Minibinder substitutions against the Helicase-associated target

Target, Helicase-associated (possibly a single domain of the protein): MDNSSRFEMYKDAIIEFSKREGHCFIPAVHVEIINGKEIFLGAWVGYARQRKKKNQISKARALELESIPGWEWGPLKPGPTTDKNRNNNILKMRAAGHSLRQIADEFELSRQRIHQIVKGKNV

Starting binder: SVSIEDFSPETQRRIRRAAREVAREQVEDRAEESGGAAAGEDEEEVERRLFRLLLRIPARRERARLRAAAQQ

Predicted starting complex, target first:
């Protein structure tokens, strides 16, 4: 499949995600299933944003993505406080009585990492 | 700082697979765009960049959850 067909596939996947979810904040590990195939949409989108920042995406393709309702180029900055917000939510869930396993599953982290956060090693 | 070991085994496998497959796609597509004249990107270097990007998954997911909640 050529370059143009691959771009159209990813663009169409973004459109379908947006219609279904109501936004274009696609998680980096998001997988879309198209015609029975796993499409790593989140990874592709994340890398496209990096290429845009480096002026490595054509103006025509940039405009196509910008036409998608809710599309944003700017970094969804992992602000300096993003890990703090995650860790605070982990601590709240622990204080509410959830097991380390339940918390690990919720945040998609290993149990060891959750244990470290609860102990305060990476607050 | 975030390491791959901070993620569940299932998420680790997803991250590695995504980085590998998308990196191959990116190198192939760039070669076609440049007509073969572009600096040959090292597929492993692109994979490393994608791997690092993907280690930010919890931050992006959490932001999406917060934005969805704010729209209520």
């Amino acid at each position: 499949m050529d370059n143009s067909s691959r771009f159209e596939m990813y663009k169409d996947a973004i459109i379908e995600f947006s219609k279904r979810e109501g936004h274009c904040f696609i998680p980096a590990v998001h997988v879309e299933i198209i015609n029975g195939k796993e499409i790593f949409l989140g990874a592709w989108v994340g890398y496209a944003r990096q290429r845009k920042k480096k002026n490595q995406i054509s103006k025509a393709r940039a405009l196509e993505l910008e036409s998608i309702p809710g599309w944003e180029w700017g970094p969804l900055k992992p602000g300096p406080t993003t890990d703090k917000n995650r860790n605070n939510n982990i601590l709240k869930m622990r204080a509410a009585g959830h097991s380390l396993r339940q918390i690990a599953d919720e945040f998609e982290l290993s149990r060891q990492r959750i244990h470290q956060i609860v102990k305060g090693k990476n607050v | 700082s975030v390491s791959i070991e901070d993620f569940s085994p299932e998420t680790q496998r997803r991250i590695r697979r995504a980085a590998r497959e998308v990196a191959r796609e990116q190198v192939e597509d760039r070669a076609e765009e440049s007509g073969g004249a572009a600096a040959g990107e090292d597929e492993e270097e692109v994979e490393r960049r994608l791997f690092r990007l993907l280690l930010r998954i919890p931050a992006r997911r959490e932001r999406a959850r917060l934005r969805a909640a704010a729209q209520q």

Nothing here has been tested at the bench: the structures and all effects on binding are a model's predictions.

Mutant 1. I15Q+E25M+R60N is made on the starting binder, the first parent sequence. In helix 1, I15 rests on target V29, while E25 forms a salt bridge with target R6 and a hydrogen bond to target Y10. R60, in helix 3, has no lasting contact. Predicted affinity decreases sharply. The model cannot place this mutant reliably; losing a hydrophobic contact and a charge pair together is a plausible cause.

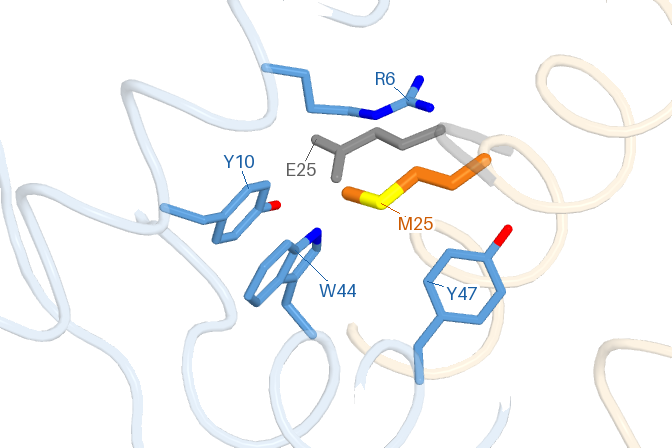
E25M beside target R6, Y10, W44 and Y47, with the old side chain in gray, the new one in orange and target residues in blue. Each close-up shows one of several predicted models, with close polar atoms joined by dashes; some don't hold up in repeat predictions, and the text doesn't count them.

Mutant 2. V46R+R63K replaces a helix 2 valine lying against target Y47 and a helix 3 arginine with no consistent partner. The mutant is predicted to bind far worse, and its position on the target is uncertain. A long, charged side chain at a small hydrophobic contact seems the likelier problem, although neither substitution is tested alone.

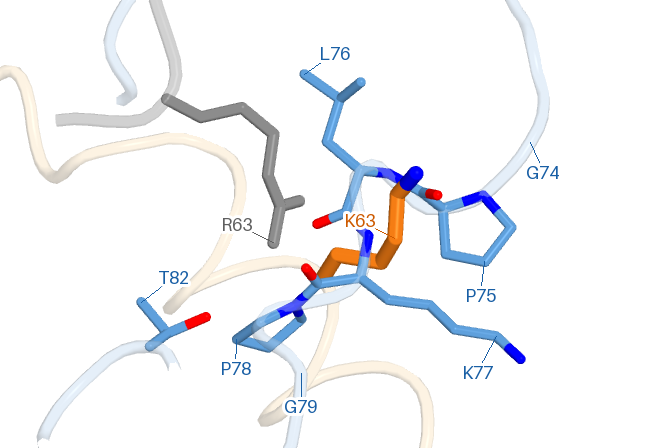
R63K, overlaid on the parent's pose, near target residues G74 to G79 and T82.

Mutant 3. In E33N+L53I+E62L, binder E33 starts out hydrogen-bonded to target N3 and paired with target R61. Binder L53 lies over target G46 and Q50, and E62 has no regular contact. The combination is expected to hurt greatly. No dependable complex emerges. Asparagine cannot keep the salt bridge, and beta-branched isoleucine may fit poorly against the target helix.

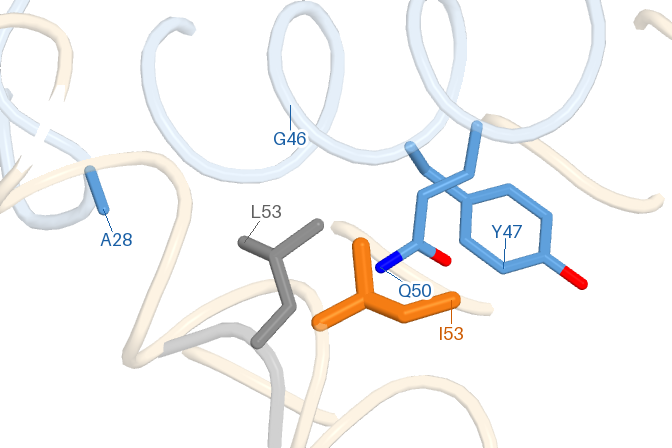
L53I, overlaid on the parent's pose, with target A28, G46, Y47 and Q50.

Mutant 4. E21Q+V46Y+I57L alters binder residues that touch target F40, Y47 and, only lightly, A28. Predicted affinity decreases. Binder Q21 and Y46 keep the same partners and L57 meets target A28 more fully, but the binder shifts and its L50 leaves target A43. The bulky tyrosine may be displacing helix 2.

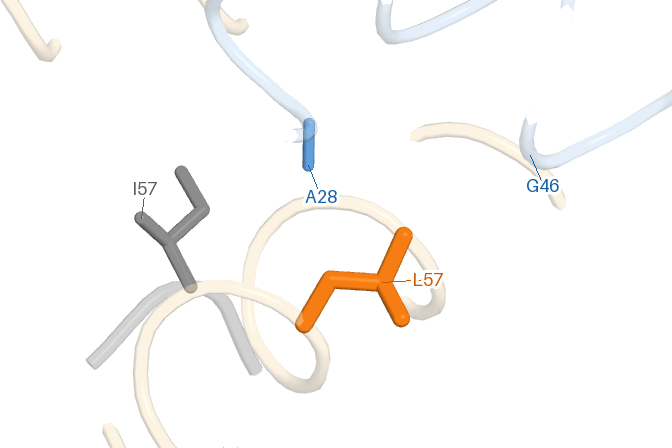
I57L near target A28 and G46, with the parent superimposed on the mutant's pose.

Mutant 5. A18N+E21W changes two residues one turn apart on helix 1, both lying against target F40. This pair is expected to hurt binding severely. With no trustworthy placement, the new contacts are unknown. Both side chains grow, so crowding around the target's aromatic ring is a reasonable guess.

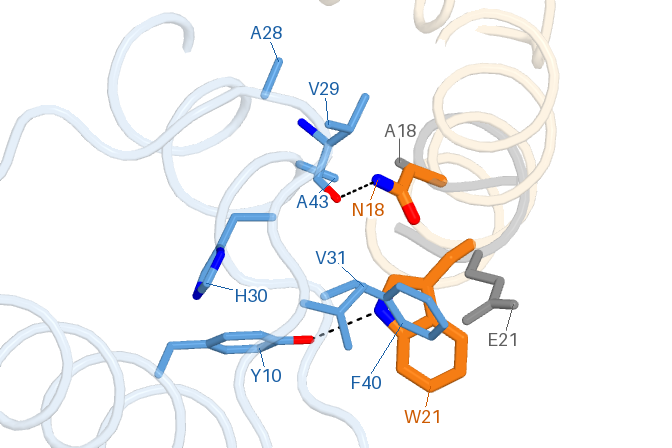
A18N+E21W with target Y10, V29, V31, F40 and A43.

Mutant 6. E33L+L50N removes the glutamate that engages target N3 and R61 and the helix 2 leucine that covers target A43 and Y47. The result is predicted to bind worse. Binder L33 only grazes target N3, N50 holds no contact, and the shifted helix 2 loses packing from V46 to target Y47 and from L53 to target G46. Each site probably receives the opposite of the polarity it suits.

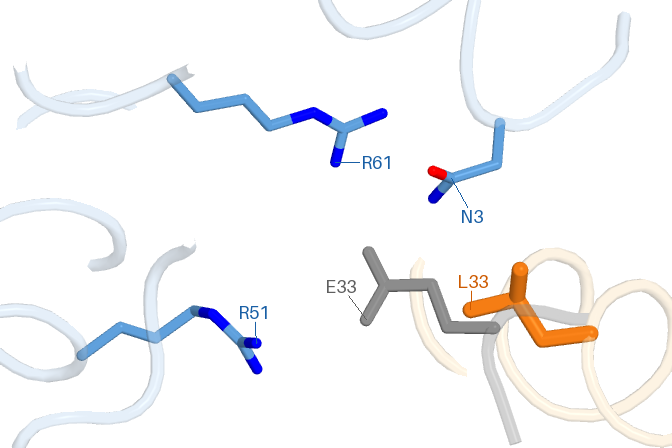
E33L with target N3, R51 and R61.

Mutant 7. E25M+E28D changes two glutamates that pair with target R6, the first also bonding to target Y10. A large decrease in predicted affinity follows. Binder M25 lies against target W44 and Y47 instead, and the shorter D28 scarcely reaches target R6. The binder shifts, its D29 trading target N3 for Y47. The new aromatic contacts apparently cannot replace two salt bridges.

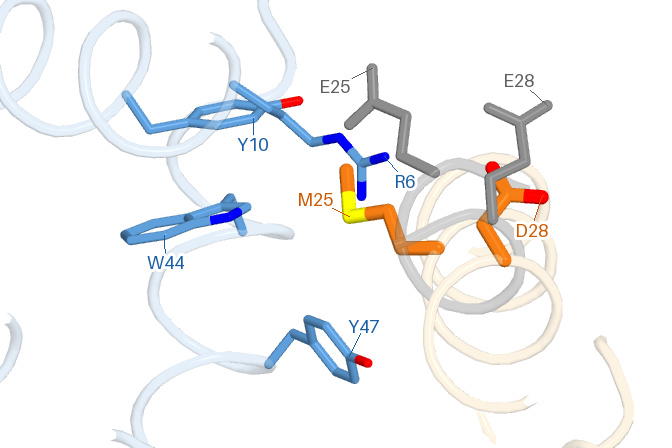
E25M+E28D among target R6, Y10, W44 and Y47.

Mutant 8. E28Q+V46F+L50M involves one salt bridge to target R6 and two helix 2 residues on target Y47, of which L50 also touches target A43. The mutant is predicted to bind much worse. Its docking is unresolved, so any explanation is tentative: it gives up a charge while adding bulk beside the target tyrosine.

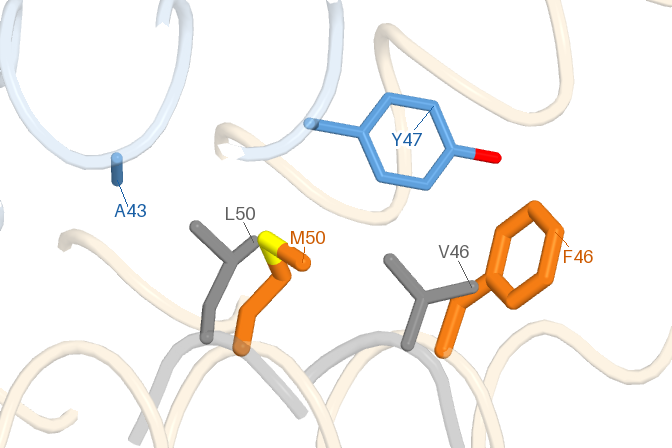
V46F+L50M beside target A43 and Y47.

Mutant 9. Q26K+D29S+E32M falls in the later turns of helix 1. There Q26 leans on target Y47, D29 pairs with target R6, and both D29 and E32 hydrogen-bond with target N3. Predicted affinity decreases steeply, and the model settles on no clear arrangement. Removing two acids and adding a lysine probably suits this arginine-bearing surface poorly.

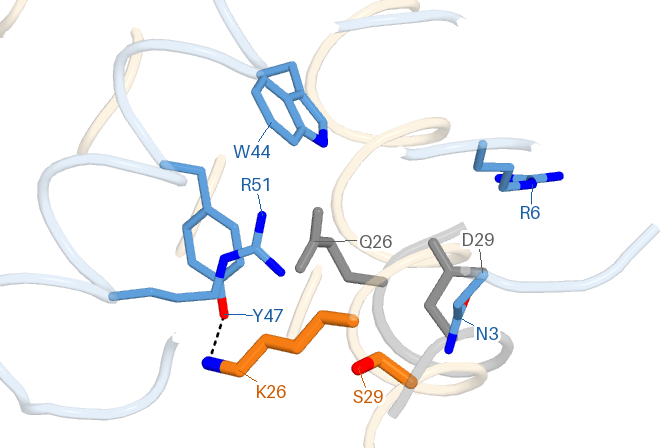
Q26K+D29S with target N3, R6, W44, Y47 and R51.

Mutant 10. A18K+E21R+V46M puts positive charges at two positions touching target F40 and lengthens a residue on target Y47. These substitutions are expected to hurt considerably. The binder adopts a different pose, with K18 paired to target E38, R21 just brushing target F40, and M46 on target Y47. The long side chains may not fit the original arrangement, and the new salt bridge does not appear to compensate.

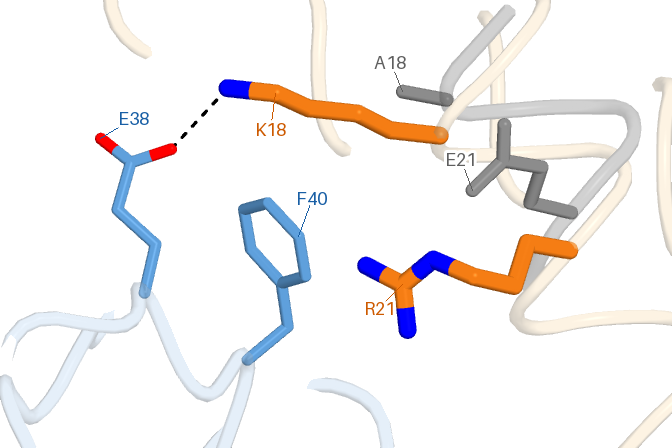
A18K+E21R near target E38 and F40, with the parent superimposed on the mutant's pose.

Mutant 11. E28D+D29P+R63E changes two acids paired with target R6, one of which, D29, also bonds to target N3. Binder R63 has no settled partner. Predicted affinity decreases. Binder D28 hardly meets target R6 and P29 makes no lasting contact. In the shifted pose, binder E32 and E33 lose their hydrogen bonds to target N3, though R30 gains one. Lost charge pairing and proline's tendency to distort helices could both contribute.

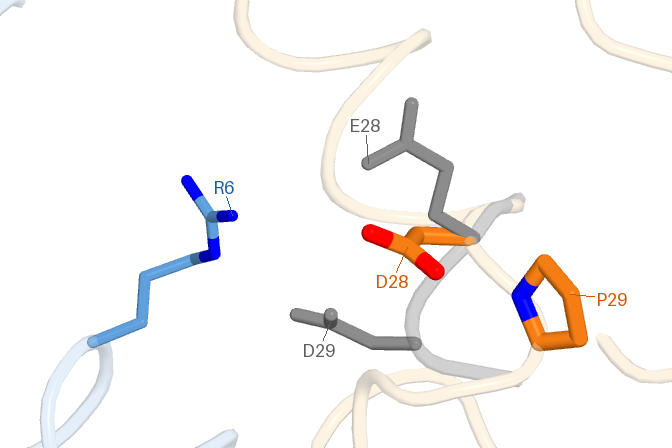
E28D+D29P beside target R6, with the parent superimposed on the mutant's pose.

Mutant 12. S8Y+A18I+L50W enlarges three binder residues: S8, in the opening loop, whose backbone bonds to that of target E108; A18, on target F40; and L50, on target A43 and Y47. It is predicted to bind far worse. Binder Y8 keeps the backbone bond and adds contacts with target D105 and L109, I18 stays on target F40, and W50 retains only target A43. Meanwhile binder R17 slips off target F40 and D29 off target N3, suggesting that the added bulk unseats helix 1.

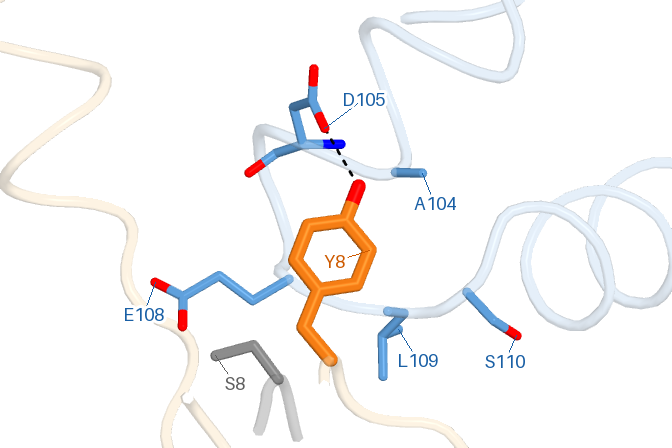
S8Y with target A104, D105, E108, L109 and S110.

Mutant 13. L53M+R67E exchanges the leucine over target G46 and Q50 and reverses a helix 3 charge that has no regular partner. Predicted affinity is essentially unchanged, and the parent sequence is kept. Binder M53 preserves both contacts and also reaches target A43. Flexible, unbranched methionine seems to be tolerated here.

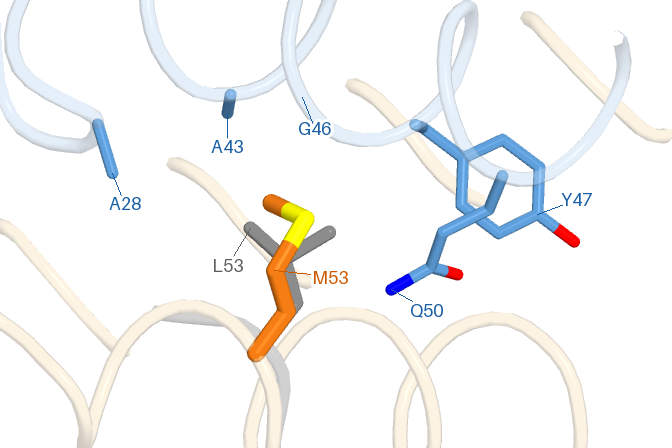
L53M with target A28, A43, G46, Y47 and Q50.

Mutant 14. A18G+Q71N removes the methyl group resting on target F40 and shortens a helix 3 residue with no steady contact. The pair is expected to help, and this mutant becomes the parent sequence. Binder G18 only skims target F40 and A43. As the pose adjusts, binder T11 meets target V29 and V22 meets target W44, while E33 loses target R61 and L50 loses target A43. Glycine usually costs helix stability, but here it may let helix 1 sit closer; its effect is not separated from that of Q71N.

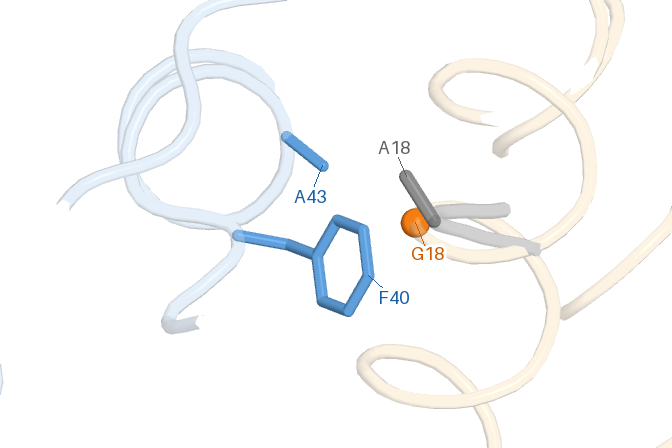
A18G beside target F40 and A43.

Mutant 15. F7Y+V22L+D29Q is made on the new parent sequence. There, binder F7 lightly touches target E108 to S110, V22 sits on target A43 and W44, and D29 contacts target N3 and pairs with target R6. Predicted affinity decreases greatly. Binder Y7 has no stable contact, L22 keeps the valine's partners, and Q29 moves to target R51. Binder L53 also comes off target G46 and Y47. The missing salt bridge and extra bulk at position 22 are both possible causes.

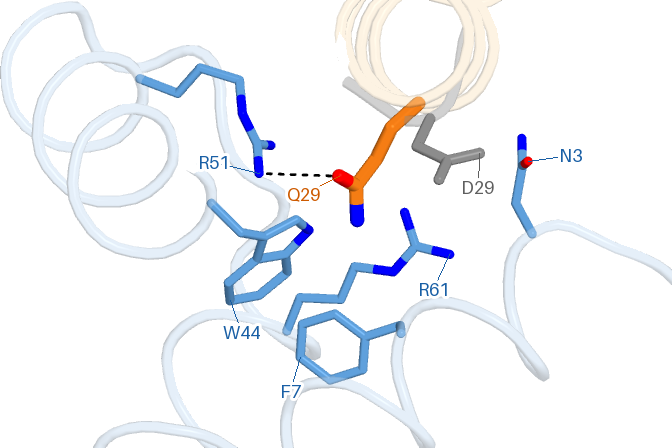
D29Q with target N3, F7, W44, R51 and R61, with the parent superimposed on the mutant's pose.

Mutant 16. L53M+A64L+Q72L changes the leucine now lying on target G46 and Y47, a helix 3 alanine touching target P75, and the binder's unengaged last residue. The mutant is predicted to bind better, and all three substitutions join the parent sequence. Binder M53 spans target A43, G46 and Q50, while neither new leucine holds a contact. With a shift in pose, binder R30 settles against target R51 and E32 against target N3. Methionine's reach may contribute, but L53M brings no clear gain in mutant 13, so the background or the accompanying substitutions probably matter.

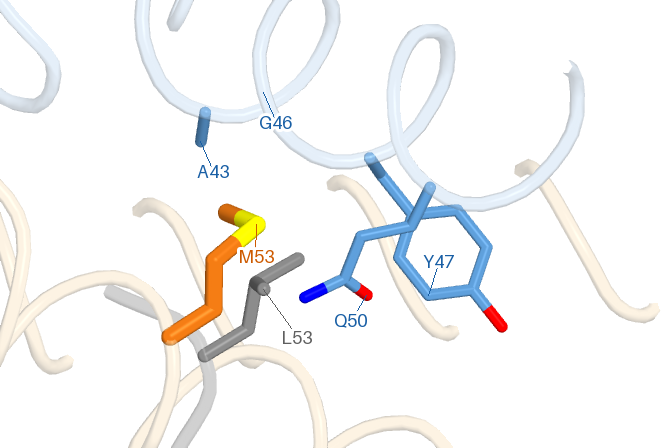
L53M with target A43, G46, Y47 and Q50.

Mutant 17. E5L+D6Y+R30Y removes three binder charges. E5 grazes target S110, D6 bonds to that residue's backbone and pairs with target R113, and R30 sits near the like charges of target R51 and R61. The set is expected to hurt substantially. Binder L5 and Y6 make backbone hydrogen bonds with target S110, and Y6 lies against target L109 and R113, but Y30 finds no partner. Binder R13 and R14 lose target E38 and V31, respectively. The lost salt bridges may outweigh any relief from repulsion.

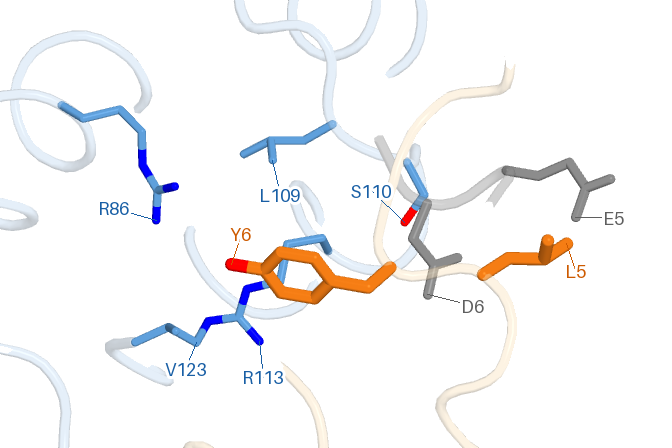
E5L+D6Y with target R86, L109, S110, R113 and V123.

Mutant 18. F7L+E25I+E33R affects the phenylalanine on target L109, the glutamate at target R6 and Y10, and the glutamate at target N3 and R61. Predicted affinity shows a large decrease. Binder L7 makes only glancing contact, I25 touches the same partners without the salt bridge or hydrogen bond, and R33 ends up near positively charged target R51. Packing alone seems insufficient at position 25, and repulsion probably adds to the cost.

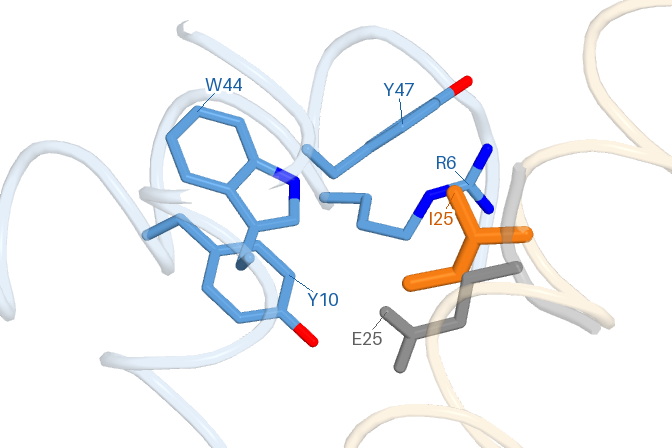
E25I among target R6, Y10, W44 and Y47.

Mutant 19. R13F+G18Q+E62R replaces an arginine paired with target E38, the glycine skimming target F40 and A43, and a helix 3 glutamate with no fixed partner. This mutant is predicted to bind much worse. Binder Q18 presses on target F40, while F13 and R62 hold no contacts. The binder moves, its R14 leaving target V31 and D29 losing a hydrogen bond to target N3. The lost salt bridge and crowding at position 18 are both likely factors.

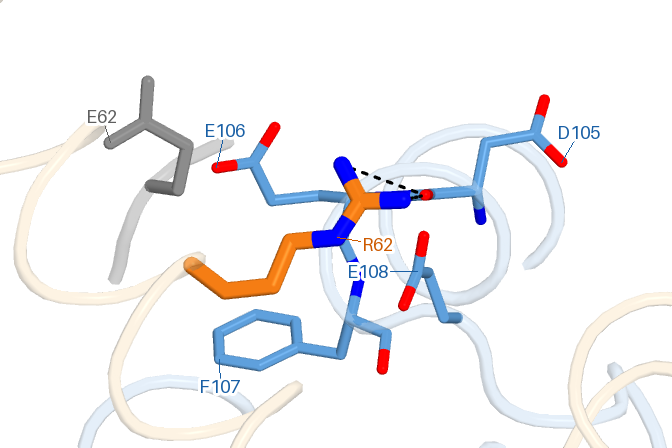
E62R near target D105, E106, F107 and E108, with the parent superimposed on the mutant's pose.

The best design is mutant 16, which carries A18G+L53M+A64L+Q71N+Q72L and is predicted to bind far better than the starting binder, with a confidently modelled interface.

Final sequence: SVSIEDFSPETQRRIRRGAREVAREQVEDRAEESGGAAAGEDEEEVERRLFRMLLRIPARRERLRLRAAANL

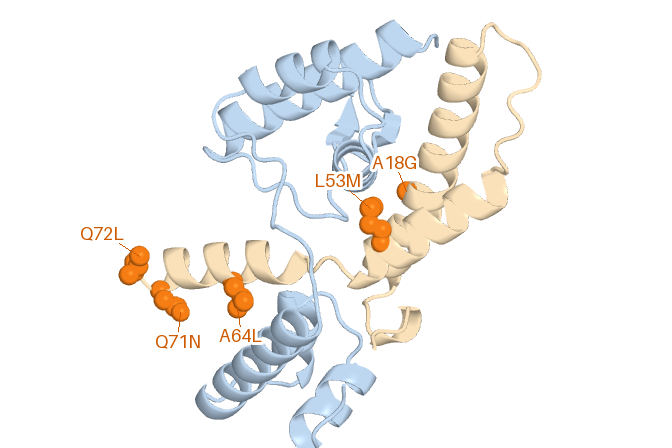
The whole final complex, with the target in pale blue, the binder in pale orange and side chains that differ from the start as orange spheres.

Every mutant combines substitutions, so preferences at single positions are inferences. The predictions favor an acidic face on helix 1: binder E25, E28 and D29 around target R6, with E25 also bonding to target Y10, and binder E32 and E33 at target N3, with E33 also pairing with target R61. Earlier in that helix the charges reverse, as binder R13 and R17 pair with target E38. In the opening loop, binder D6 holds the backbone of target S110 and the charge of target R113, and binder F7 rests on target L109.

Between these polar anchors, the predictions favor close packing without added bulk. Binder position 18, facing target F40, does best small, with glycine in the best design, alongside I15 on target V29, E21 on target F40 and V22 on target A43 and W44. On helix 2, they favor keeping valine at 46, leucine at 50 against target Y47, and methionine or leucine at 53 over target G46.

The changes to avoid are larger residues at binder positions 18 and 46, replacement of L50, and neutralizing, shortening or reversing the acids facing target R6 and R61. Every mutant containing one of these is predicted to bind worse, even when it gains contacts elsewhere.